# Reading a Binding Site by Its Charges: A Nanobody on a Truncated Hemoglobin

One glutamate, on a helix of the target, is the place to begin. It offers a negative charge, yet its neighbors along the helix include leucine, isoleucine and alanine. What should a binder bring to a spot that is charged and greasy at once?

The target is a bacterial group III truncated hemoglobin, a small heme protein of the globin family. The binder is a nanobody, a single antibody domain that makes contact mainly through three loops, CDR1, CDR2 and CDR3. Both are numbered sequentially along the chains shown here.

Target sequence: MSGASAPAHRGRDLDDRVEITEFVTRFYRAIAQDDQFHRYFHTIANVDWHAHTLDLADFWTAVLLGEPHQHAVETIEAHRWLHDTEPFDDNLFELWVEILDATLDGGWNGPMTESARRRGRGLAWAMAKRLTGHTPRRTP

Starting nanobody: QVQLVESGGGLVQAEGSLRLSCLVSGDIINIILLGWYRQAPGKQREFVARISIGGKTKYADSVRGRFTISKDNSKKTLYLQMGSLQPEDTAVYYCRLLSEYIYWGQGTQVTVSS

A model of the two together, with the target as the first chain:
């Protein structure tokens, strides 16, 4: 009886692999459906969605929970061939961040959720700088 | 299942105003973005405005300051208030809902005469 009612349930946070996997699933499926991203996923990259979702869950788990993972530079360079085929523009990176924010706002709350928001923006801006030579000029 | 039905289009004179509505029916979970797109004759469909589930808005540069997107969750309705309309705004306007799936309405015609 004691203590059972004292700890308040915190909202859902991105603090374990199950939650991170659900976030990844929602986020990247929304990305893949969007008109601006669809060409990269369907026409150019021919993505295996099951395998890609697992890779992305591993990546985000490493970023948020500190597990071994692919280095951020390696992740950015894995996208260079897509950029070389059809150049990314600032609007694409901005949209990516907007969908990230909206996905997080729709399902999660807490310190790890805010960490995901910050780190996702950081990754998007780092990728923009490394692939295009500049960061997006417009911020939300 | 999920359907988007636009209404409120029509013929209006330049500098006029019009309000589009998009009724969302069906059981929808995990909504991420709601938005308006438009397609003028002979052109590709283009982004007009979007609103996130958390209420953040974004507008195409060509409509910023003239159009306002909003939503009413209790009525399951997305709105586009269009002001200071110009002939270049003539298009079929489409409602779009982004979740883990994408849904489009069938469109409503807006015609702005000189």
């Amino acid at each position: 009886m004691s203590g059972a009612s004292a700890p308040a349930h915190r909202g859902r946070d991105l603090d374990d692999r199950v939650e991170i996997t659900e976030f990844v699933t929602r986020f990247y499926r929304a990305i893949a459906q969007d008109d601006q991203f669809h060409r990269y996923f369907h026409t150019i990259a021919n993505v295996d969605w099951h395998a890609h979702t697992l890779d992305l869950a591993d990546f985000w788990t490493a970023v948020l929970l500190g597990e071994p993972h692919q280095h951020a530079v390696e992740t950015i360079e894995a996208h260079r061939w897509l950029h070389d085929t059809e150049p990314f523009d600032d609007n694409l990176f901005e949209l990516w961040v907007e969908i990230l924010d909206a996905t997080l706002d729709g399902g999660w709350n807490g310190p790890m959720t805010e960490s995901a928001r910050r780190r996702g923006r950081g990754l998007a801006w780092a990728m923009a700088k490394r692939l295009t030579g500049h960061t997006p000029r417009r911020t939300p | 299942q999920v359907q988007l039905v636009e209404s409120g289009g029509g013929l209006v004179q330049a500098e006029g105003s019009l309000r589009l509505s998009c009724l969302v029916s069906g059981d929808i979970i995990n909504i991420i973005l709601l938005g308006w797109y438009r397609q003028a004759p002979g052109k590709q469909r283009e982004f007009v405005a979007r609103i996130s589930i958390g209420g953040k808005t974004k507008y195409a540069d060509s409509v910023r300051g003239r159009f306002t997107i909003s939503k009413d969750n209790s009525k399951k309705t997305l709105y586009l208030q269009m002001g200071s309309l110009q002939p270049e705004d003539t298009a079929v306007y489409y409602c779009r809902l982004l979740s883990e799936y994408i849904y489009w309405g069938q469109g409503t015609q807006v015609t702005v005469s000189s």

That glutamate is Glu98 of the target. In the starting model, the binder's Arg50 forms a salt bridge with it and packs against it and target Leu95. Nearby, binder Ile32 packs on target Ala102, and binder Leu33 on target Ile99. Binder Lys58 pairs with target Glu94, and binder Arg96 with target Asp34. Binder Leu98 covers target Ala30 and Ile99. The target also has a positive side, with Arg26, Arg29, Arg117 and Arg121.

The structures and the binding effects described here may be plausible, but all are computed and none is measured. Whether any of these designs really binds is unknown.

## 1. p.Ile32Leu

Position 32 lies in CDR1. What follows when its isoleucine becomes leucine, a side chain of the same size and the same greasy character?

Prediction: the variant ranks worse than the starting design, which remains the current lead. Ile32 packs on target Ala102, but the model gives no dependable placement for Leu32. Since the two side chains differ only in shape, the contacts leave this result unexplained.

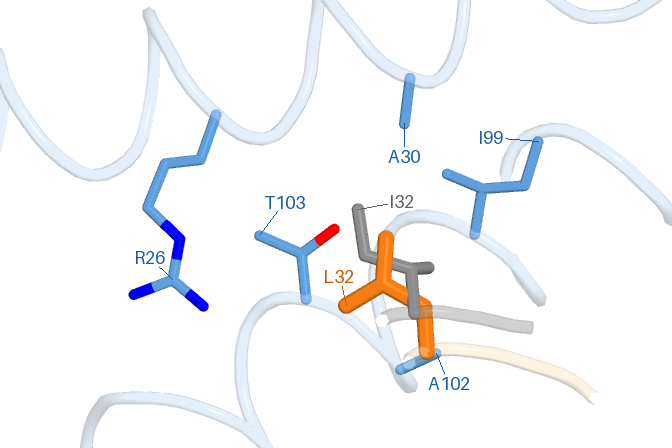
Close-up of p.Ile32Leu, with the old side chain in gray, the new one in orange and target residues, including Arg26, Ile99, Ala102 and Thr103, in blue. Each close-up shows one of several predicted models, with close polar atoms joined by dashes; the description keeps to bonds found in a majority of the models.

## 2. p.Ile32Trp with p.Lys56Arg

Now put a large aromatic at position 32 and, in CDR2, trade Lys56 for arginine, which keeps the positive charge. How does the pair compare with the starting design?

Prediction: it is a poorer predicted binder, and the current lead is unchanged. Ile32 rests on target Ala102, while Lys56 only grazes target Asp101. Tryptophan may be too bulky for the space Ile32 fills, though that is an inference, and the two changes were not separated.

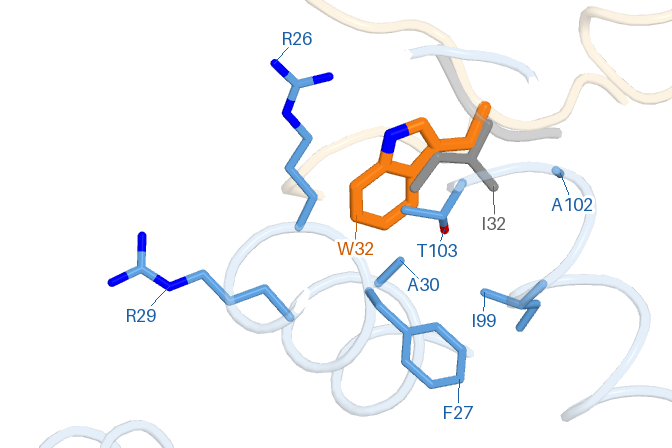
Close-up of p.Ile32Trp, laid onto the earlier design's pose, with target residues including Arg26, Phe27, Ile99 and Ala102.

## 3. p.Ile32Leu with p.Ser99Gly

Leucine returns at position 32, this time with a CDR3 change that removes the side chain of Ser99. Does the company alter the result?

Prediction: binding is reduced relative to the starting design, which is still the current lead. Ser99 makes only slight contact with target Ala30, so little is visibly at stake there. Leu32 also ranked worse alone, so this round cannot say what Gly99 contributes.

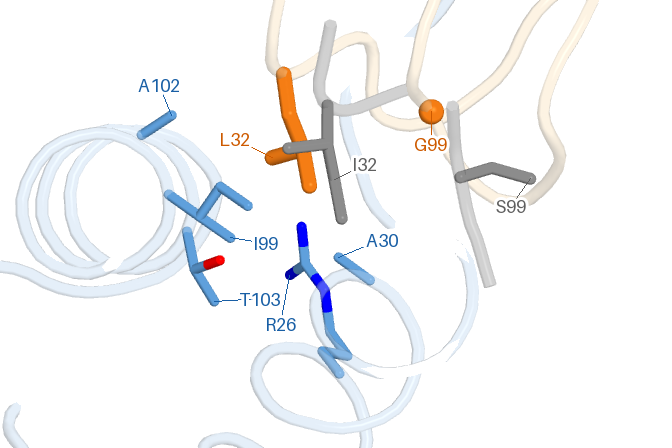
Close-up of p.Ile32Leu and p.Ser99Gly, with target residues including Arg26, Ala30, Ile99 and Ala102.

## 4. p.Leu98Ile

Leu98 sits in CDR3. Isoleucine has the same size and polarity, with its branch closer to the backbone. Is that difference noticed?

Prediction: the change is damaging, and the starting design stays in front. Leu98 packs on target Ala30 and Ile99, so the site already has a greasy partner. Perhaps the shape of that partner matters as well as its greasiness, but the new side chain has no reliable modelled position to confirm it.

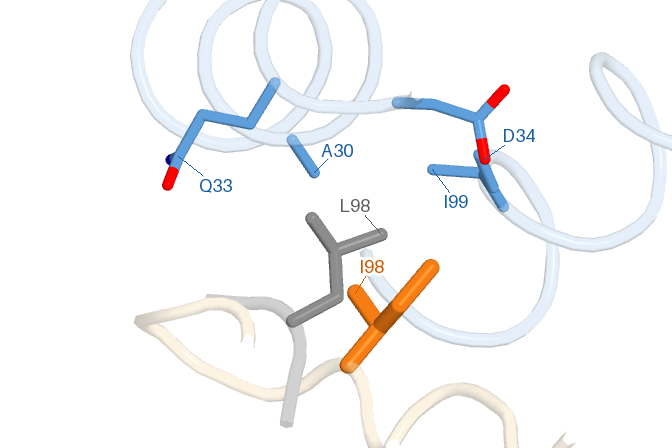
Close-up of p.Leu98Ile, with target residues Ala30, Gln33, Asp34 and Ile99.

## 5. p.Ile32Ser with p.Leu33Ile

Two neighbors in CDR1 change together: Ile32 becomes small, polar serine, and Leu33 becomes isoleucine. What does the pair do?

Prediction: it is predicted to bind more weakly than the starting design, so the current lead stands. Ile32 covers target Ala102 and Leu33 covers target Ile99. Serine probably offers Ala102 less greasy surface, but the pair does not reveal how much each change matters.

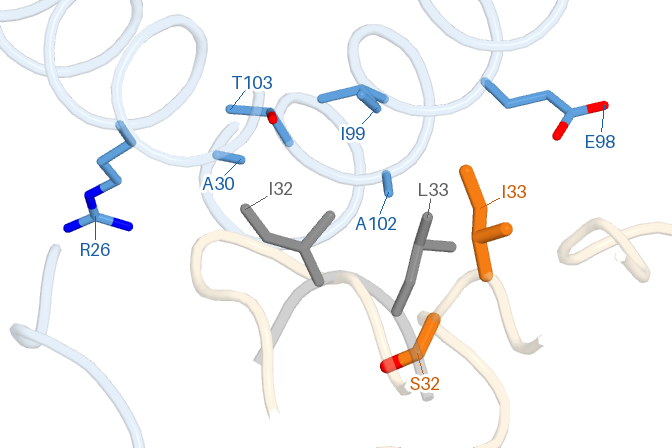
Close-up of p.Leu33Ile and p.Ile32Ser, with target residues including Glu98, Ile99, Ala102 and Thr103.

## 6. p.Arg50Trp with p.Arg96Asn

Here two arginines lose their charge, Arg50 in CDR2 to tryptophan and Arg96 in CDR3 to asparagine. How much does the site care?

Prediction: the double variant ranks worse, and the starting design is kept. Arg50 pairs with target Glu98, and Arg96 with target Asp34. Neither replacement carries a positive charge, so both salt bridges must go, which is a likely reason for the drop.

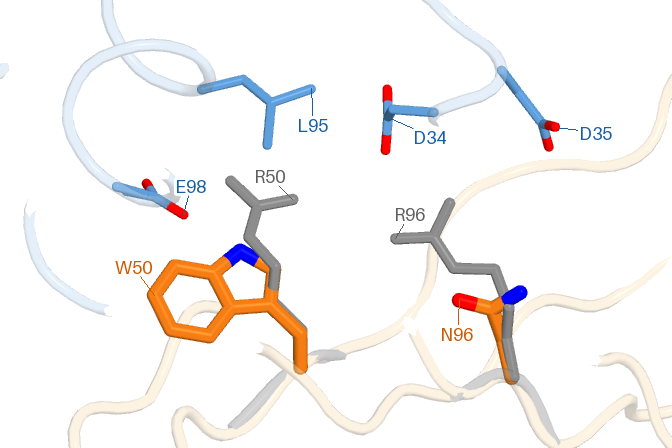
Close-up of p.Arg50Trp and p.Arg96Asn, laid onto the earlier design's pose, with target residues Asp34, Asp35, Leu95 and Glu98.

## 7. p.Ile32Leu with p.Leu34Glu

Leu32 appears again, now beside a second CDR1 change that turns greasy Leu34 into negatively charged glutamate. What does this pairing give?

Prediction: it is a better predicted binder than the starting design, and both changes carry forward in the new current lead. Leu32 keeps the packing on target Ala102, which binder Ile53 now joins, and Lys58 packs on target Glu98. Against that, Asn30 loses its hydrogen bond to target Arg26, and Lys56 comes near the like-charged Arg121 of the target.

Leu32 alone ranked worse, so Glu34 appears to help in its presence. Yet residue 34 has no steady target contact before or after, and the contacts do not show how it helps.

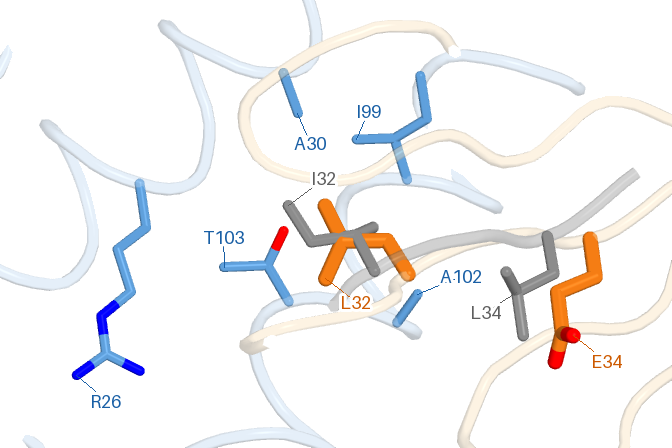
Close-up of p.Ile32Leu and p.Leu34Glu, with target residues including Arg26, Ile99, Ala102 and Thr103.

## 8. p.Ser99Gly

With Leu32 and Glu34 in place, Ser99 in CDR3 becomes glycine, on its own. What is the effect in this setting?

Prediction: this variant ranks much better than the current lead and replaces it, so Gly99 is kept. The residue itself touches target Ala30 only lightly, before and after. The visible gain is next door, where binder Glu100 now packs on target Arg29, while Ile102 gives up its packing on target Asp34. The smaller glycine may let the loop settle differently, but that is an inference.

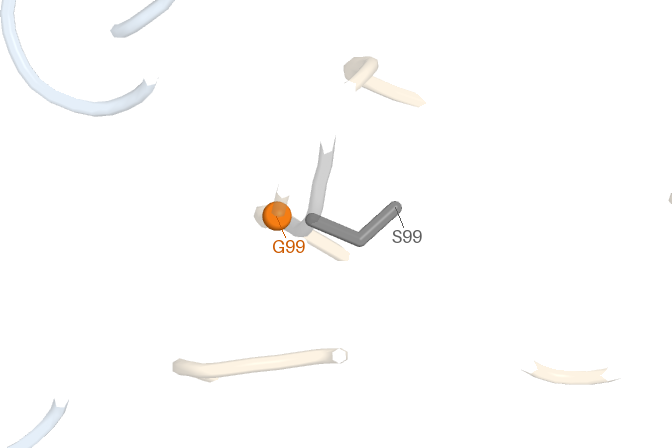
Close-up of p.Ser99Gly, where no target residue is close enough to be drawn.

## 9. p.Tyr59Gln with p.Glu100Gln

Tyr59 in CDR2 and Glu100 in CDR3 both become glutamine, which is polar but neutral. Is polarity enough?

Prediction: binding is strongly reduced, and the current lead holds. Glu100 packs on target Arg29 and forms a salt bridge with it, and its backbone also hydrogen-bonds to that residue. Neutral glutamine cannot make the salt bridge, a probable part of the loss. Tyr59 has only faint contact with target Arg138, but its share remains unknown.

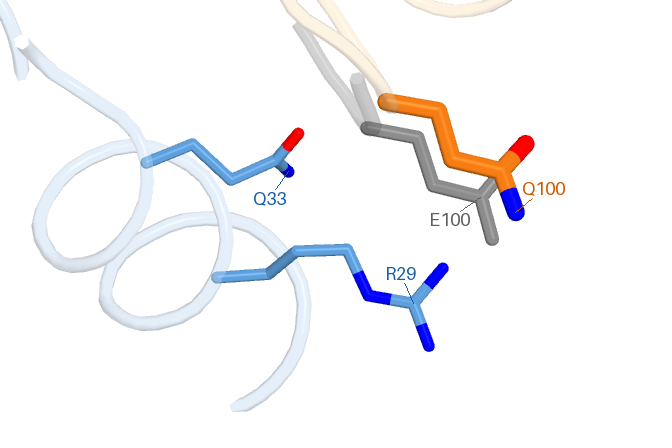
Close-up of p.Glu100Gln, with target residues Arg29 and Gln33.

## 10. p.Leu32Phe with p.Arg50Lys

Leu32 becomes the larger, aromatic phenylalanine, while Arg50 becomes lysine and keeps its positive charge. Can the site accept both?

Prediction: the pair is a far poorer predicted binder than the current lead, which does not move. Leu32 packs on target Ala102 and Thr103, and Arg50 pairs with target Glu98. Phenylalanine may be too large for its place, as tryptophan may have been, but the lysine could equally be at fault.

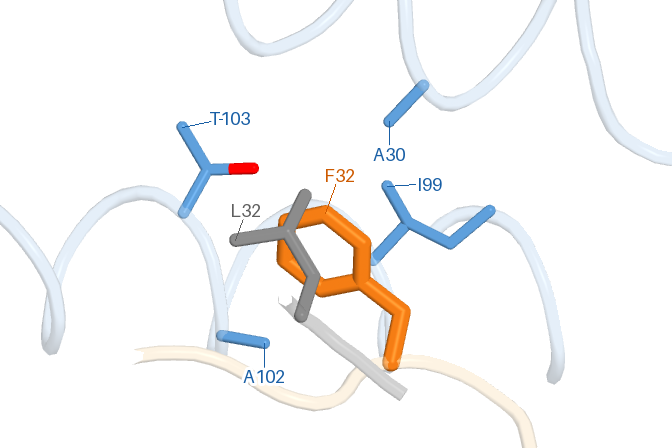
Close-up of p.Leu32Phe, with target residues Ala30, Ile99, Ala102 and Thr103.

## 11. p.Tyr59Trp with p.Arg96Leu

Tyr59 is exchanged for another aromatic, tryptophan, and Arg96 for greasy leucine. What does the model make of that?

Prediction: the variant ranks far worse, leaving the current lead as it was. Arg96 holds a salt bridge with target Asp34, and leucine has no charge with which to replace it. That is a reasonable suspect, although Tyr59, lightly touching target Arg138, changed in the same round.

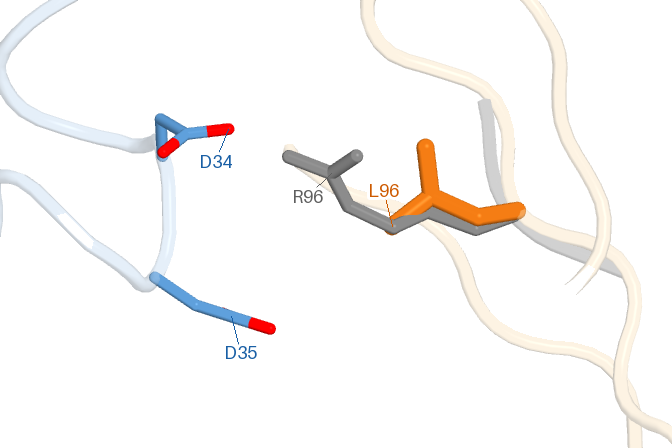
Close-up of p.Arg96Leu, laid onto the earlier design's pose, with target residues Asp34 and Asp35.

## 12. p.Lys58Arg with p.Glu100Asp

Both of these changes preserve charge: Lys58 in CDR2 becomes arginine, and Glu100 in CDR3 becomes the shorter aspartate. Do such close relatives behave alike?

Prediction: the pair is predicted to bind more tightly than the current lead, and both changes join it. Arg58 keeps the salt bridge with target Glu98 and packs on it, though the link to target Glu94 is gone and target Arg138, of like charge, is close. Asp100 still pairs with target Arg29, while its backbone hydrogen bond moves to target Gln33. Binder Arg50 also packs on Glu98 now.

Keeping the charges probably preserves the key pairings, but the gain cannot be divided between the two.

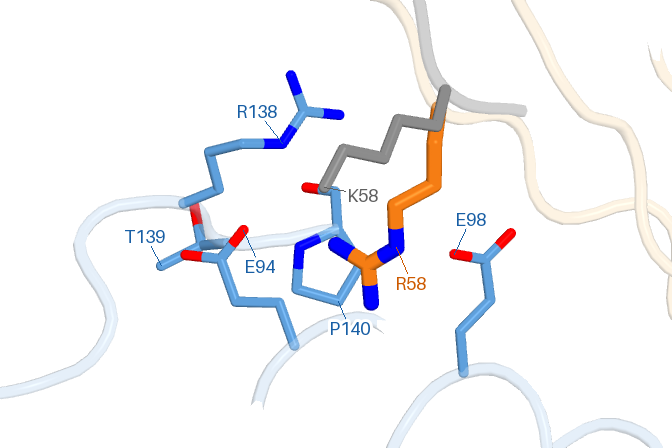
Close-up of p.Lys58Arg, with target residues including Glu94, Glu98, Arg138 and Thr139.

## 13. p.Tyr101Arg

Tyr101, in CDR3, becomes arginine, so an aromatic gives way to a long, positively charged side chain. Does another charge pay here?

Prediction: the change is severely damaging, and the current lead stays. Residue 101 lightly touches target Gln33 in either form. Elsewhere, Lys56 gains a salt bridge with target Asp101, but Leu32 loses target Thr103, Arg50 its packing on Glu98, and Ile53 its packing on target Gly106. The lost packing may outweigh the new pairing.

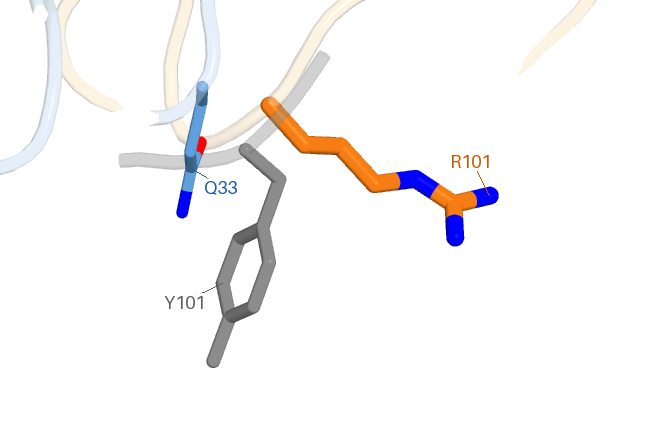
Close-up of p.Tyr101Arg, with target residue Gln33.

## 14. p.Gly54Ile with p.Arg96Phe

Gly54 in CDR2 gains a branched, greasy side chain, and Arg96 becomes phenylalanine. How does the pair fare?

Prediction: predicted binding is greatly reduced, and the current lead is retained. Arg96 pairs with target Asp34, which phenylalanine, being uncharged, cannot do. Gly54 only skims target Asp105, and whether the added bulk there also hurts is left open.

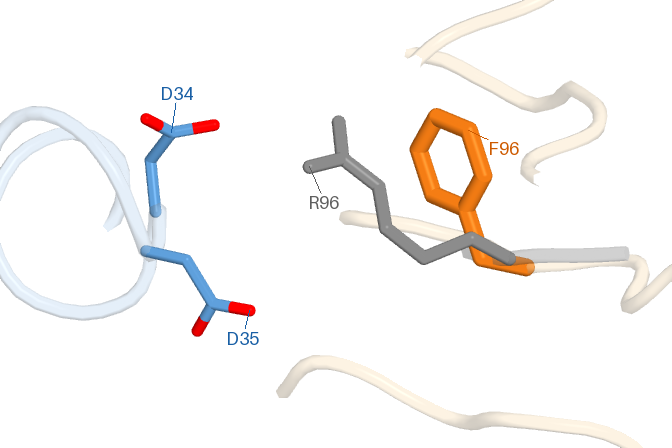
Close-up of p.Arg96Phe, with target residues Asp34 and Asp35.

## 15. p.Ser52Thr with p.Gly54Leu

Two CDR2 residues grow: Ser52 to threonine and Gly54 to leucine. Does more side chain mean more binding?

Prediction: the double variant ranks far worse than the current lead, which stays in place. Leu54 does pack on target Asp105, and Ile102 gains a backbone hydrogen bond to target Gln33. But Ile53 loses target Gly106, Leu98 loses target Gln33 and Asp34, and residue 52 loses its light touch on Ala102. A greasy leucine is probably a poor match for a charged aspartate.

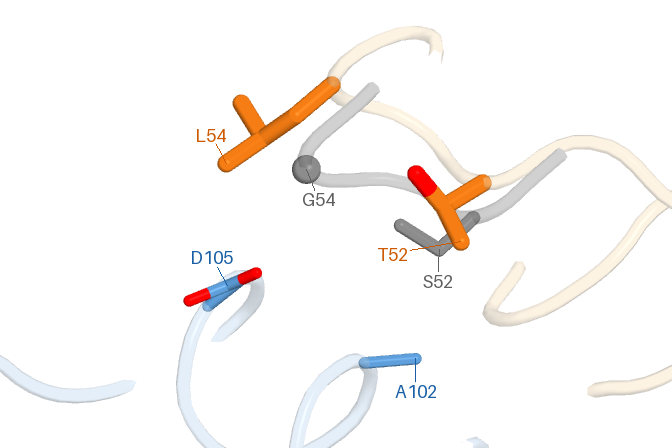
Close-up of p.Gly54Leu and p.Ser52Thr, with target residues Ala102 and Asp105.

## 16. p.Asn30Gly with p.Tyr101Arg

Arg101 is tried again, now with the CDR1 residue Asn30 reduced to glycine. Does the partner alter the picture?

Prediction: the pair is a much poorer predicted binder, and the current lead remains. Asn30's faint contact with target Arg26 disappears. Leu32 again loses target Thr103, and Leu98 loses target Gln33 and Asp34, although Ile102 now packs on Asp34. Arg101 was already very damaging alone, so Gly30 cannot be judged here.

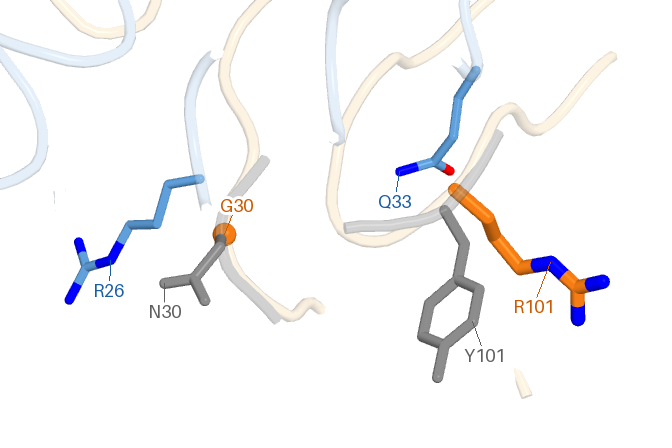
Close-up of p.Asn30Gly and p.Tyr101Arg, with target residues Arg26 and Gln33.

## 17. p.Leu98Phe with p.Tyr101Phe

In CDR3, Leu98 becomes the larger phenylalanine, and Tyr101 becomes phenylalanine too, staying aromatic but losing its hydroxyl. What does the interface do?

Prediction: the variant is expected to bind far more weakly than the current lead, which is not replaced. The whole pose shifts. Phe98 packs on target Leu95 and Ile99 but leaves Gln33 and Asp34, and Ile53 loses both Ala102 and Gly106. The larger side chain at 98 may force the shift, though the change at 101 could contribute.

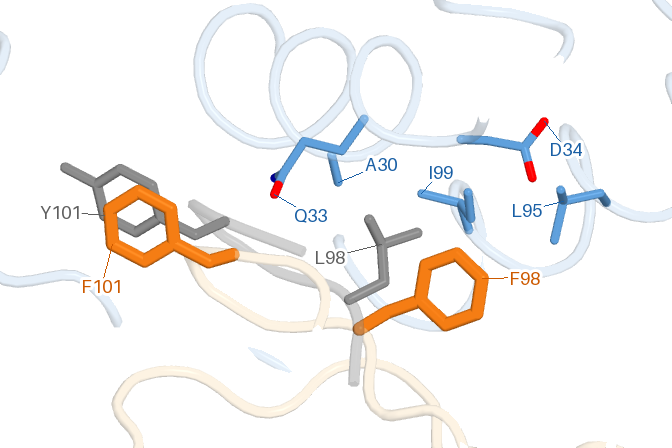
Close-up of p.Leu98Phe and p.Tyr101Phe, with target residues including Gln33, Asp34, Leu95 and Ile99.

## The design that stands

The best design overall is the lead from round 12. It carries p.Ile32Leu, p.Leu34Glu, p.Lys58Arg, p.Ser99Gly and p.Glu100Asp, and it ranks far better than the starting design. Its modelled interface is held with moderate confidence.

Final nanobody: QVQLVESGGGLVQAEGSLRLSCLVSGDIINILLEGWYRQAPGKQREFVARISIGGKTRYADSVRGRFTISKDNSKKTLYLQMGSLQPEDTAVYYCRLLGDYIYWGQGTQVTVSS

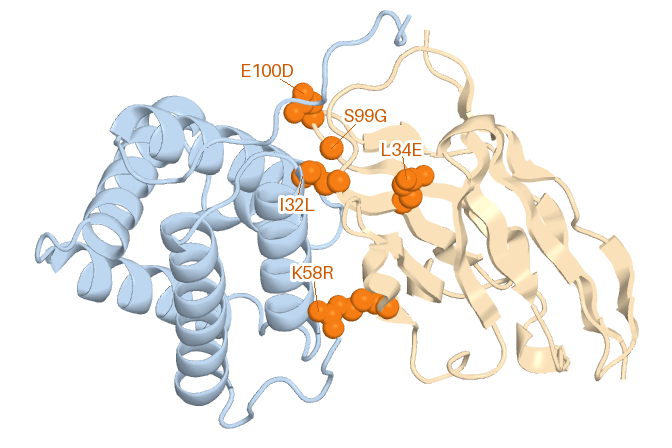
The whole final complex, with the target in pale blue, the binder in pale orange and the side chains that differ from the start as orange spheres.

## What this target wants from a binder

The predictions favor a binder that answers each charge with its opposite and fills the space between with modest greasy side chains. Around target Glu98, they favor arginine at binder positions 50 and 58. Position 50 did poorly as tryptophan or lysine, though always alongside another change. At position 96, arginine facing target Asp34 is favored: asparagine, leucine and phenylalanine all ranked worse, again always in pairs. Position 100 calls for a negative charge toward target Arg29. Aspartate serves in the best design, while neutral glutamine appeared in a much weaker pair.

For the greasy contacts, leucine at 98 is the best supported, since isoleucine alone ranked worse and phenylalanine fared badly in a pair. Position 32 favors a mid-sized greasy residue near target Ala102, but leucine paid off only together with Glu34. Serine, tryptophan and phenylalanine there all belonged to losing pairs. Ile53 adds useful-looking packing on target Ala102 and Gly106, though it was never varied.

Some favored positions barely touch the target. Glycine at 99 helped greatly once Leu32 and Glu34 were present, and Glu34 itself helps for reasons the contacts do not show. Tyrosine at 101 is best left alone, because arginine there was very damaging by itself. Glycine at 54 also looks worth keeping, although its larger replacements were tested only in pairs.

What should be avoided, then? The predictions speak against removing a paired charge, against adding bulk where the fit is already close, and against trusting one new contact when several others vanish. One caution remains untested: binder Lys56, Arg58 and Arg64 lie near target arginines of like charge, which may be a weakness even in the best design.